# Side-chain changes in a minibinder against RNA pyrophosphohydrolase

The target was RNA pyrophosphohydrolase.

Target sequence: MIDGDGFRPNVGIVICNRNGQVLWARRYGQHSWQFPQGGVDDGETPEQAMFRELYEEIGLKQDDVTILATSRNWLKYRLPKRLIRWESKPVCIGQKQKWFLLRLDAAKEACIQFGCHGQPEFDDWRWVSYWYPVRQVVSFKREVYRRVMKEFAAIAMPYLPPVAKKEPRRKGYR

Starting binder sequence: MSLSDLARSYEPFIEDALENGPRTEAQYRHADEYFDLLFDLEEEGEPAPPELFTRLAQIIYEMR

In silico complex, binder last:
Amino acid sequence: MIDGDGFRPNVGIVICNRNGQVLWARRYGQHSWQFPQGGVDDGETPEQAMFRELYEEIGLKQDDVTILATSRNWLKYRLPKRLIRWESKPVCIGQKQKWFLLRLDAAKEACIQFGCHGQPEFDDWRWVSYWYPVRQVVSFKREVYRRVMKEFAAIAMPYLPPVAKKEPRRKGYR
Amino acid sequence: MSLSDLARSYEPFIEDALENGPRTEAQYRHADEYFDLLFDLEEEGEPAPPELFTRLAQIIYEMR
């Protein structure tokens, strides 16, 4: 339901691994990539909406992930003026989003599945470095992505070695 | 003052927090301001190491 200021409630999902990376998904039939997101239906809590969207868009079930954090505040973005339908009642001028940080372990990557409930929202996915999405997302979402990633960084990456003192060495997975 | 000069002016105030962790509200605020300046600089073609953004974000949201 659009609120009194014209914002539609929505949820966004950041899925991380243990290597400082986040899941980045390509919109079906398009060149654009984004985090999973979707509207909050009437009668849903944001968490209920988040798990519904997680399954519908990515095929992951509640037991496949761990919730690490939720954003403290609703984060708003405005639609570009050309996308606003001024004739609508009520007029929607933007979205307000509650964000969730989830952990997906390597053993559960095989559970990712598009199209498990009709027309898929996404058709590809990959791990990208933690800050990459802030640089790549469409411009009107960029401020929200920056705020989300800033808030979740300490939890998604609880410790990194000092940048200036990490010496190159072989690691099993790196 | 250029954006680069402004961001550089934060470096003396950030060094202690980066090395020893934040202890004052001013250090938290400076880290938050510096983070945003670095992203603005990156959009202007002056990138910073990803690890610096991560470290600043950890400082900003460290349990207090």

All structures here were computed rather than measured, so every effect on binding is a prediction.

## Trial 1: E51L and Y61D

Both changes lay in the binder's helix 3, where E51 had no stable contact with the target and Y61 rested against target K150 and E151. The variant was predicted to bind far worse than the starting design, which remained the incumbent. It could not be placed reliably on the target. Aspartate would remove the aromatic surface and bring negative charge near target E151, a plausible cost, although the two changes were not separated.

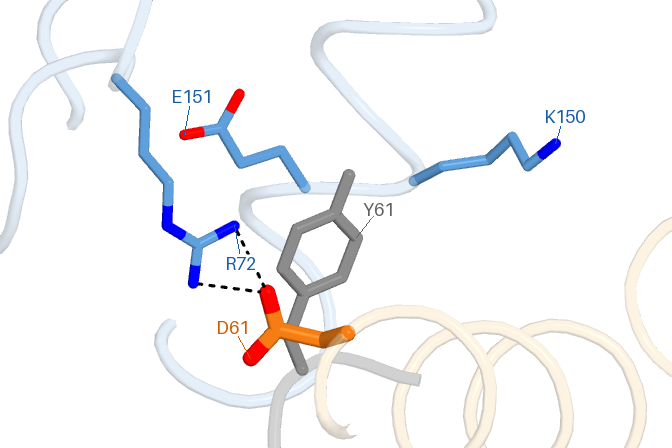
Y61D is shown with target R72, K150 and E151, with the old side chain in gray, the new one in orange and target residues in blue. Each close-up shows one of several predicted models, with close polar atoms joined by dashes; the text follows the consensus of the predictions, so the two can differ.

## Trial 2: D36S

Binder D36, in helix 2, formed salt bridges with target R146 and K150. Replacing it with serine was expected to hurt greatly, and the incumbent stood. No dependable bound arrangement emerged. Serine is short and uncharged, so the likely cause was the loss of a negative partner for this basic patch.

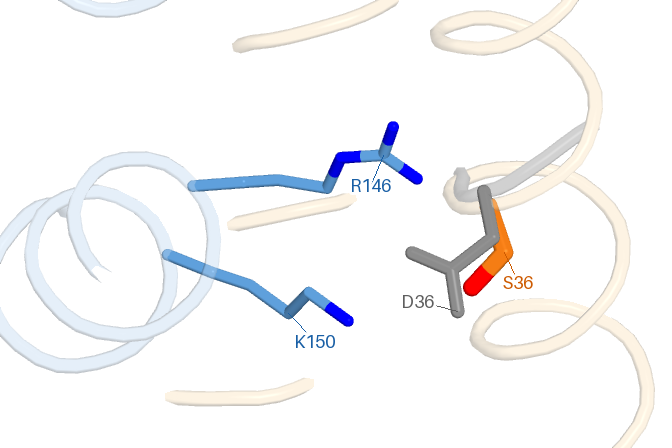
D36S is shown with target R146 and K150, the variant overlaid on the earlier design's pose.

## Trial 3: Q58R and R64Q

Binder Q58, in helix 3, lay against target A154 and hydrogen-bonded to the M157 backbone, while the terminal R64 had no lasting contact. With both changes, the design was predicted to bind better and became the incumbent.

In a shifted pose, R58 kept the glutamine's contacts, leaned on target L160 and added hydrogen bonds to the backbone of L160 and P161. Q64 lay against target R72 and hydrogen-bonded to it, and binder Y61 moved from target K150 and E151 to A154 and I155. Arginine's reach may suit the target loop, and glutamine may avoid repulsion from R72, but neither change could be credited alone.

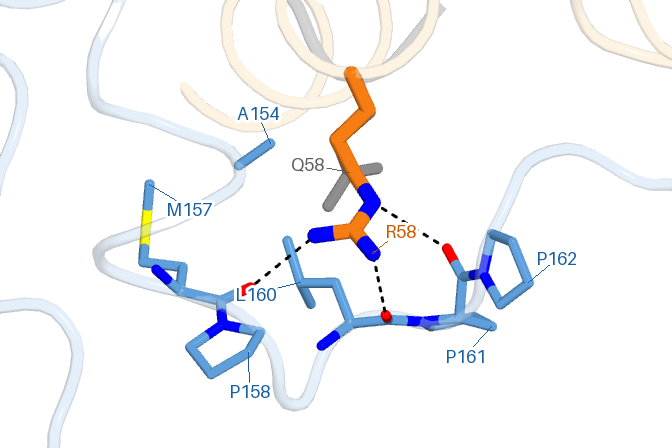
Q58R is shown with target A154, M157, L160 and P161, the old binder overlaid on the new pose.

## Trial 4: E25P and T54D

Binder E25, in helix 2, made no consistent target contact. T54, in helix 3, hydrogen-bonded to target W131 and nestled against M157. Much worse binding was predicted for the pair, which was dropped. The model found no convincing placement. Aspartate may be too costly to bury beside tryptophan and methionine, or proline may have disturbed its helix.

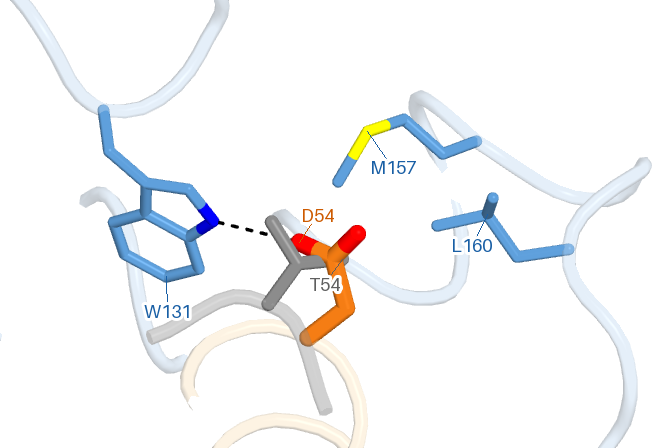
T54D is shown with target W131, M157 and L160.

## Trial 5: E42D and E43L

In the binder's helix 2, E42 lay against target R135 in a salt bridge, and E43 only grazed target R142. Together the changes were expected to help, and both entered the incumbent. The pose shifted, with the shorter D42 preserving both interactions with R135 and L43 settling against R142. Leucine can cover the nonpolar stem of an arginine, which may explain the gain, though D42 could also have contributed.

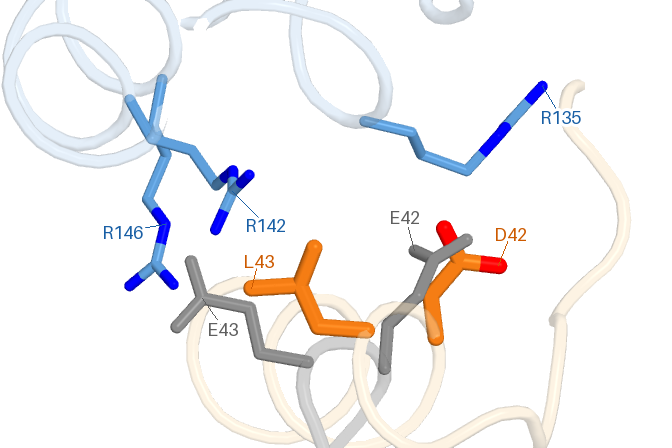
E43L and E42D are shown with target R135, R142 and R146.

## Trial 6: R58Q and Y61R

Binder R58 contacted target A154 and L160 and hydrogen-bonded to the M157 backbone, while Y61 covered target A154 and I155. This variant was predicted to bind much worse, so the incumbent was kept. The binder repositioned, leaving Q58 touching only A154 and R61 only I155. The lost backbone hydrogen bond and the exchange of an aromatic ring for a charge beside nonpolar residues were both plausible causes.

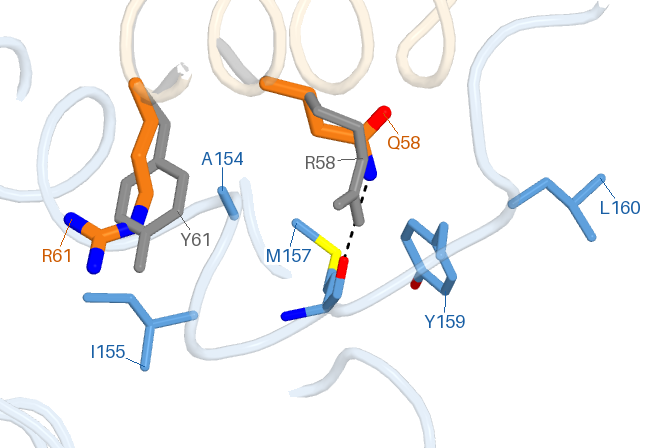
R58Q and Y61R are shown with target A154, I155, M157 and L160, the old binder overlaid on the new pose.

## Trial 7: F35I

Binder F35, in helix 2, rested against target W131, R146 and K150. Isoleucine was predicted to bind better here, giving a new incumbent. I35 touched only K150, and as the pose adjusted, binder F39 gained contact with K150 while D36 lost its salt bridge to target R146. The smaller side chain may have let the helix seat more favorably, despite touching less of the target itself.

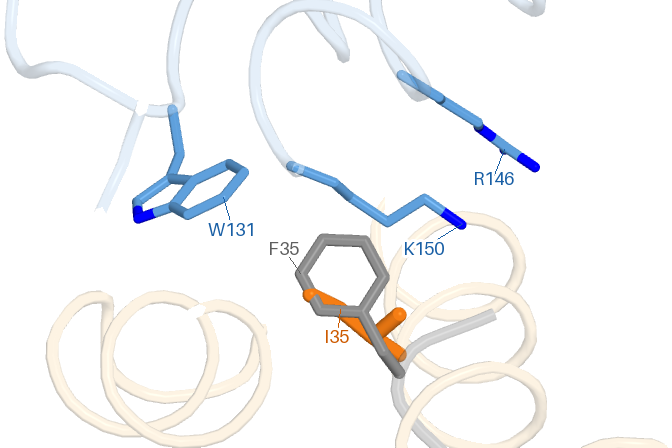
F35I is shown with target W131, R146 and K150.

## Trial 8: A17I

Binder A17, in helix 1, had no regular contact with the target. The change left predicted binding about the same and was not adopted. I17 did not engage the target either, so its added nonpolar bulk apparently offered the interface nothing.

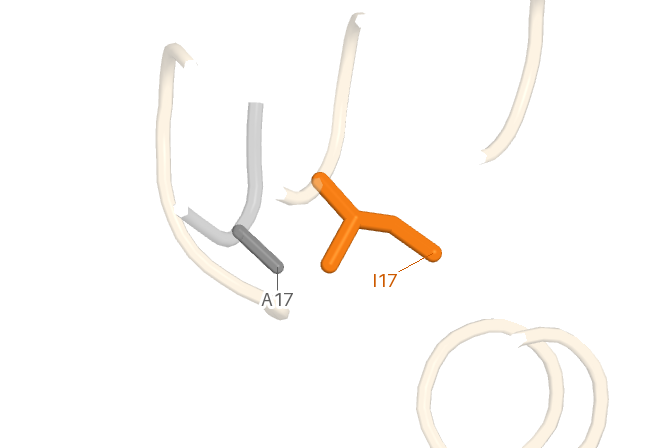
A17I is shown, with no target residue near enough to draw.

## Trial 9: H30Q

Binder H30 sat in helix 2 without a stable target contact. Glutamine at this position was expected to hurt, and histidine was retained. Q30 also stayed off the target, yet binder F39 and A57 lost contact with target K150, and L43 with R135. An indirect effect on how the helices sat was possible, but the contacts did not reveal a mechanism.

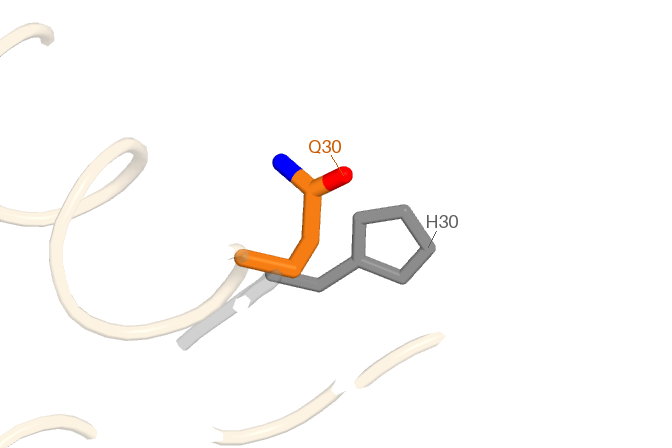
H30Q is shown with the old binder overlaid on the new pose and no target residue near enough to draw.

## Trial 10: H30Q and I60L

This trial combined the change at the noncontacting binder H30 with one at I60, in helix 3, which only brushed target K150. Predicted binding was far worse than the incumbent's, and neither change was kept. L60 rested against K150, but binder F39 again lost that residue and L43 again lost target R135. Since H30Q alone cost less, leucine probably added to the penalty despite its closer contact.

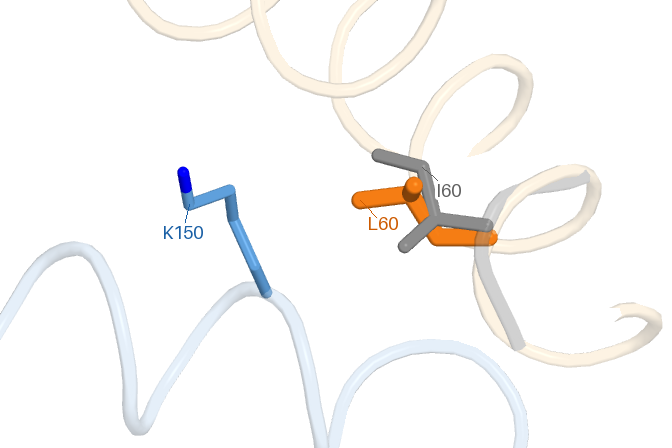
I60L is shown with target K150.

## Trial 11: F53I and Y61E

In the binder's helix 3, F53 lay against target W131, and Y61 against A154 and I155. Replacing both aromatic residues was expected to hurt, and the incumbent remained.

In the altered pose, I53 left W131 and only skimmed target A153 and M157. E61 formed a salt bridge with target R72 but also pressed against the like-charged E151. Binder D32 gained a backbone hydrogen bond with target K150, while F39 and A57 lost contact with it. The new polar interactions apparently did not repay the lost packing and likely repulsion.

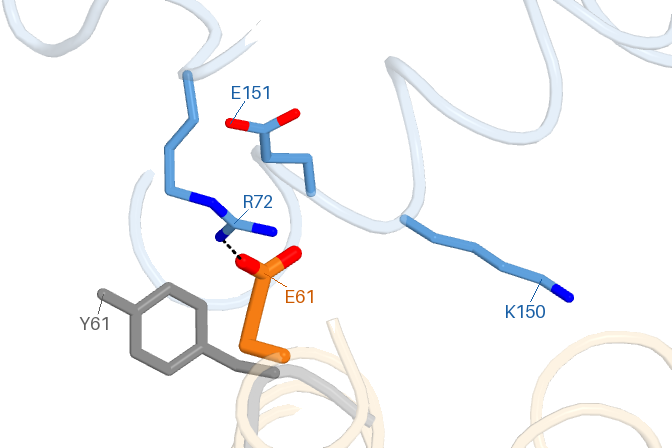
Y61E is shown with target R72, K150 and E151, the old binder overlaid on the new pose.

## Trial 12: D36Q and R55L

Binder D36 now formed a salt bridge with target K150, and R55, in helix 3, lay against target V163. The variant was predicted to bind worse and was set aside. Q36 made only glancing contact with target R146 and K150, whereas L55 still met V163. Binder I60 gained contact with K150 as F39 lost it. Removing the charge at 36 was the likelier cause, consistent with D36S, although R55L was not tested alone.

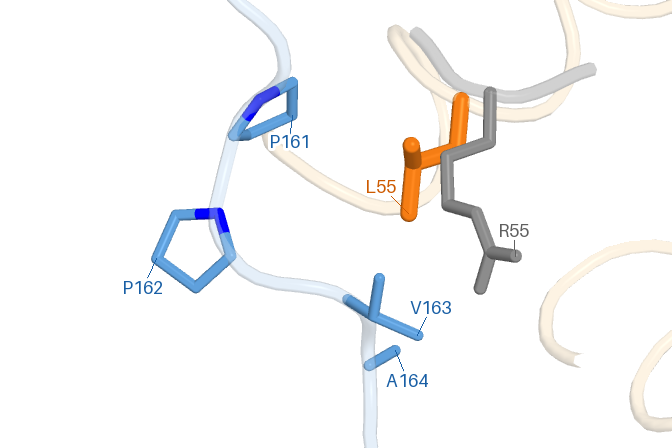
R55L is shown with target P161, P162, V163 and A164.

## Trial 13: I35R and F53A

Binder I35 contacted target K150, and F53 contacted target W131. These changes were expected to hurt severely and were not carried forward. The modelled complex had no trustworthy arrangement. Arginine would put positive charge beside K150, and alanine would strip the cover from W131, so either could have been responsible.

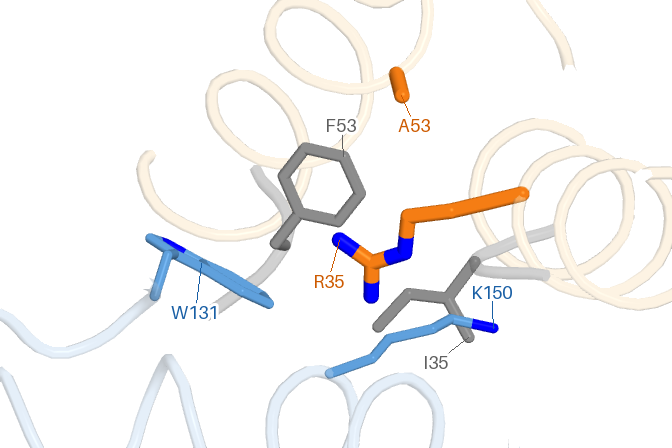
I35R and F53A are shown with target W131 and K150.

## Trial 14: D5E

Binder D5, in helix 1, made no persistent target contact. Predicted binding was essentially unchanged with glutamate, and the incumbent stood. The pose moved, but E5 remained off the interface, where a swap that preserved charge probably mattered little.

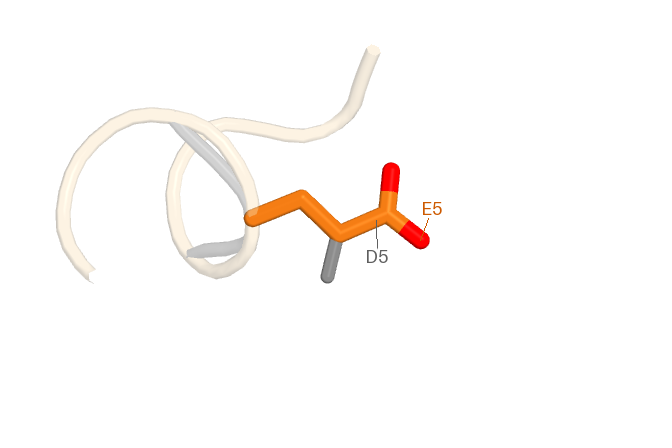
D5E is shown with the old binder overlaid on the new pose and no target residue near enough to draw.

## Trial 15: L18F

Binder L18, also in helix 1, had no sustained contact with the target. The phenylalanine variant was predicted to bind far worse and was discarded. F18 made no such contact either, leaving the result unexplained by the interface. The larger ring may have disturbed the binder's own packing.

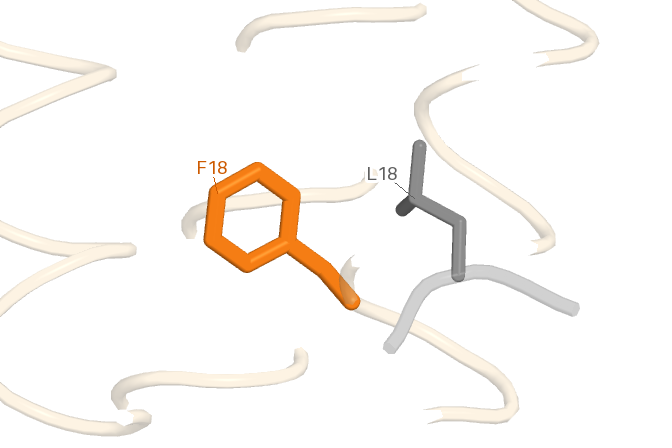
L18F is shown with the old binder overlaid on the new pose and no target residue near enough to draw.

## Trial 16: L43E and T54A

Binder L43 lay against target R135 and R142, while T54 hydrogen-bonded to target W131 and touched M157. Much worse binding was predicted, and the incumbent was retained. No reliable docking was obtained. Alanine cannot make threonine's side-chain hydrogen bond, and glutamate offers less nonpolar surface than leucine. Earlier designs had docked with E43, which pointed toward T54A without isolating it.

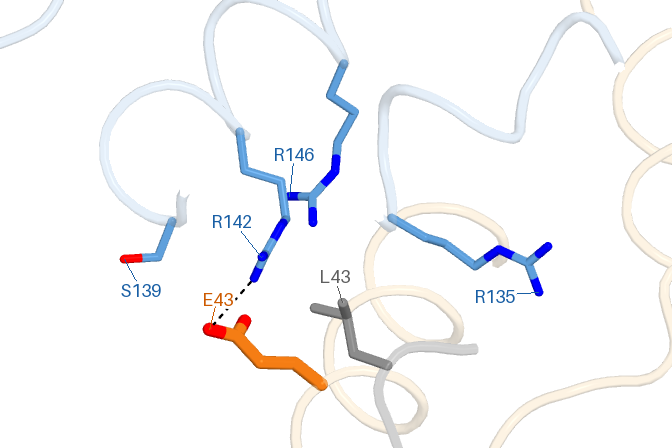
L43E is shown with target R135, S139, R142 and R146.

## The final design

The best design came from trial 7 and carried F35I, E42D, E43L, Q58R and R64Q. It was predicted to bind far better than the starting design, with a confidently modelled interface.

Final binder sequence: MSLSDLARSYEPFIEDALENGPRTEAQYRHADEYIDLLFDLDLEGEPAPPELFTRLARIIYEMQ

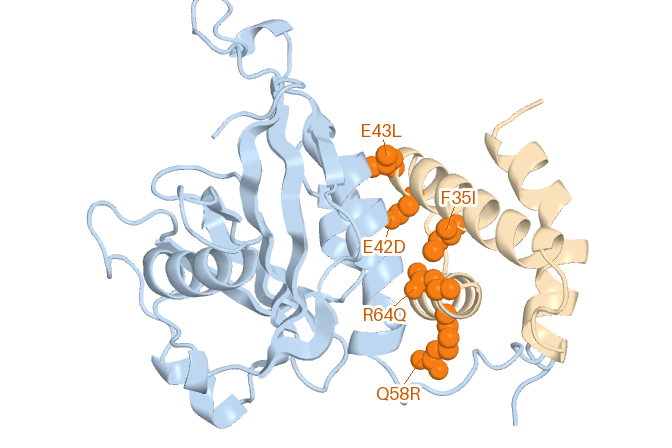
The final complex is shown with the target in pale blue, the binder in pale orange and side chains that differ from the start as orange spheres.

## What the predictions favor against this target

Along binder helix 2, the predictions favored acidic residues facing the target's basic side chains: D32 and D36 at K150, D40 at R146 and D42 at R135. Of these, only D36 was changed alone, at a large predicted cost. Nonpolar residues filled the spaces between them, with isoleucine preferred to phenylalanine at 35, F39 against target W131, V134, R146 and K150, and L43 against R135 and R142.

On helix 3, the favored design surrounded target W131 with aromatic F53, hydrogen-bonding T54 and small A57. R58 reached the target's M157 backbone, and aromatic Y61 covered A154 and I155. At the edges, binder Q64 met target R72, R55 met V163, and E19 paired with K165. Support for the choices at 42, 43, 53, 54, 58, 61 and 64 came from paired changes and was therefore less certain.

The predictions argued against neutralizing binder position 36, placing a charge at 61, shrinking F53 or replacing T54 with aspartate or alanine. Positions away from the target also needed care, since H30Q and L18F were each expected to hurt without touching it.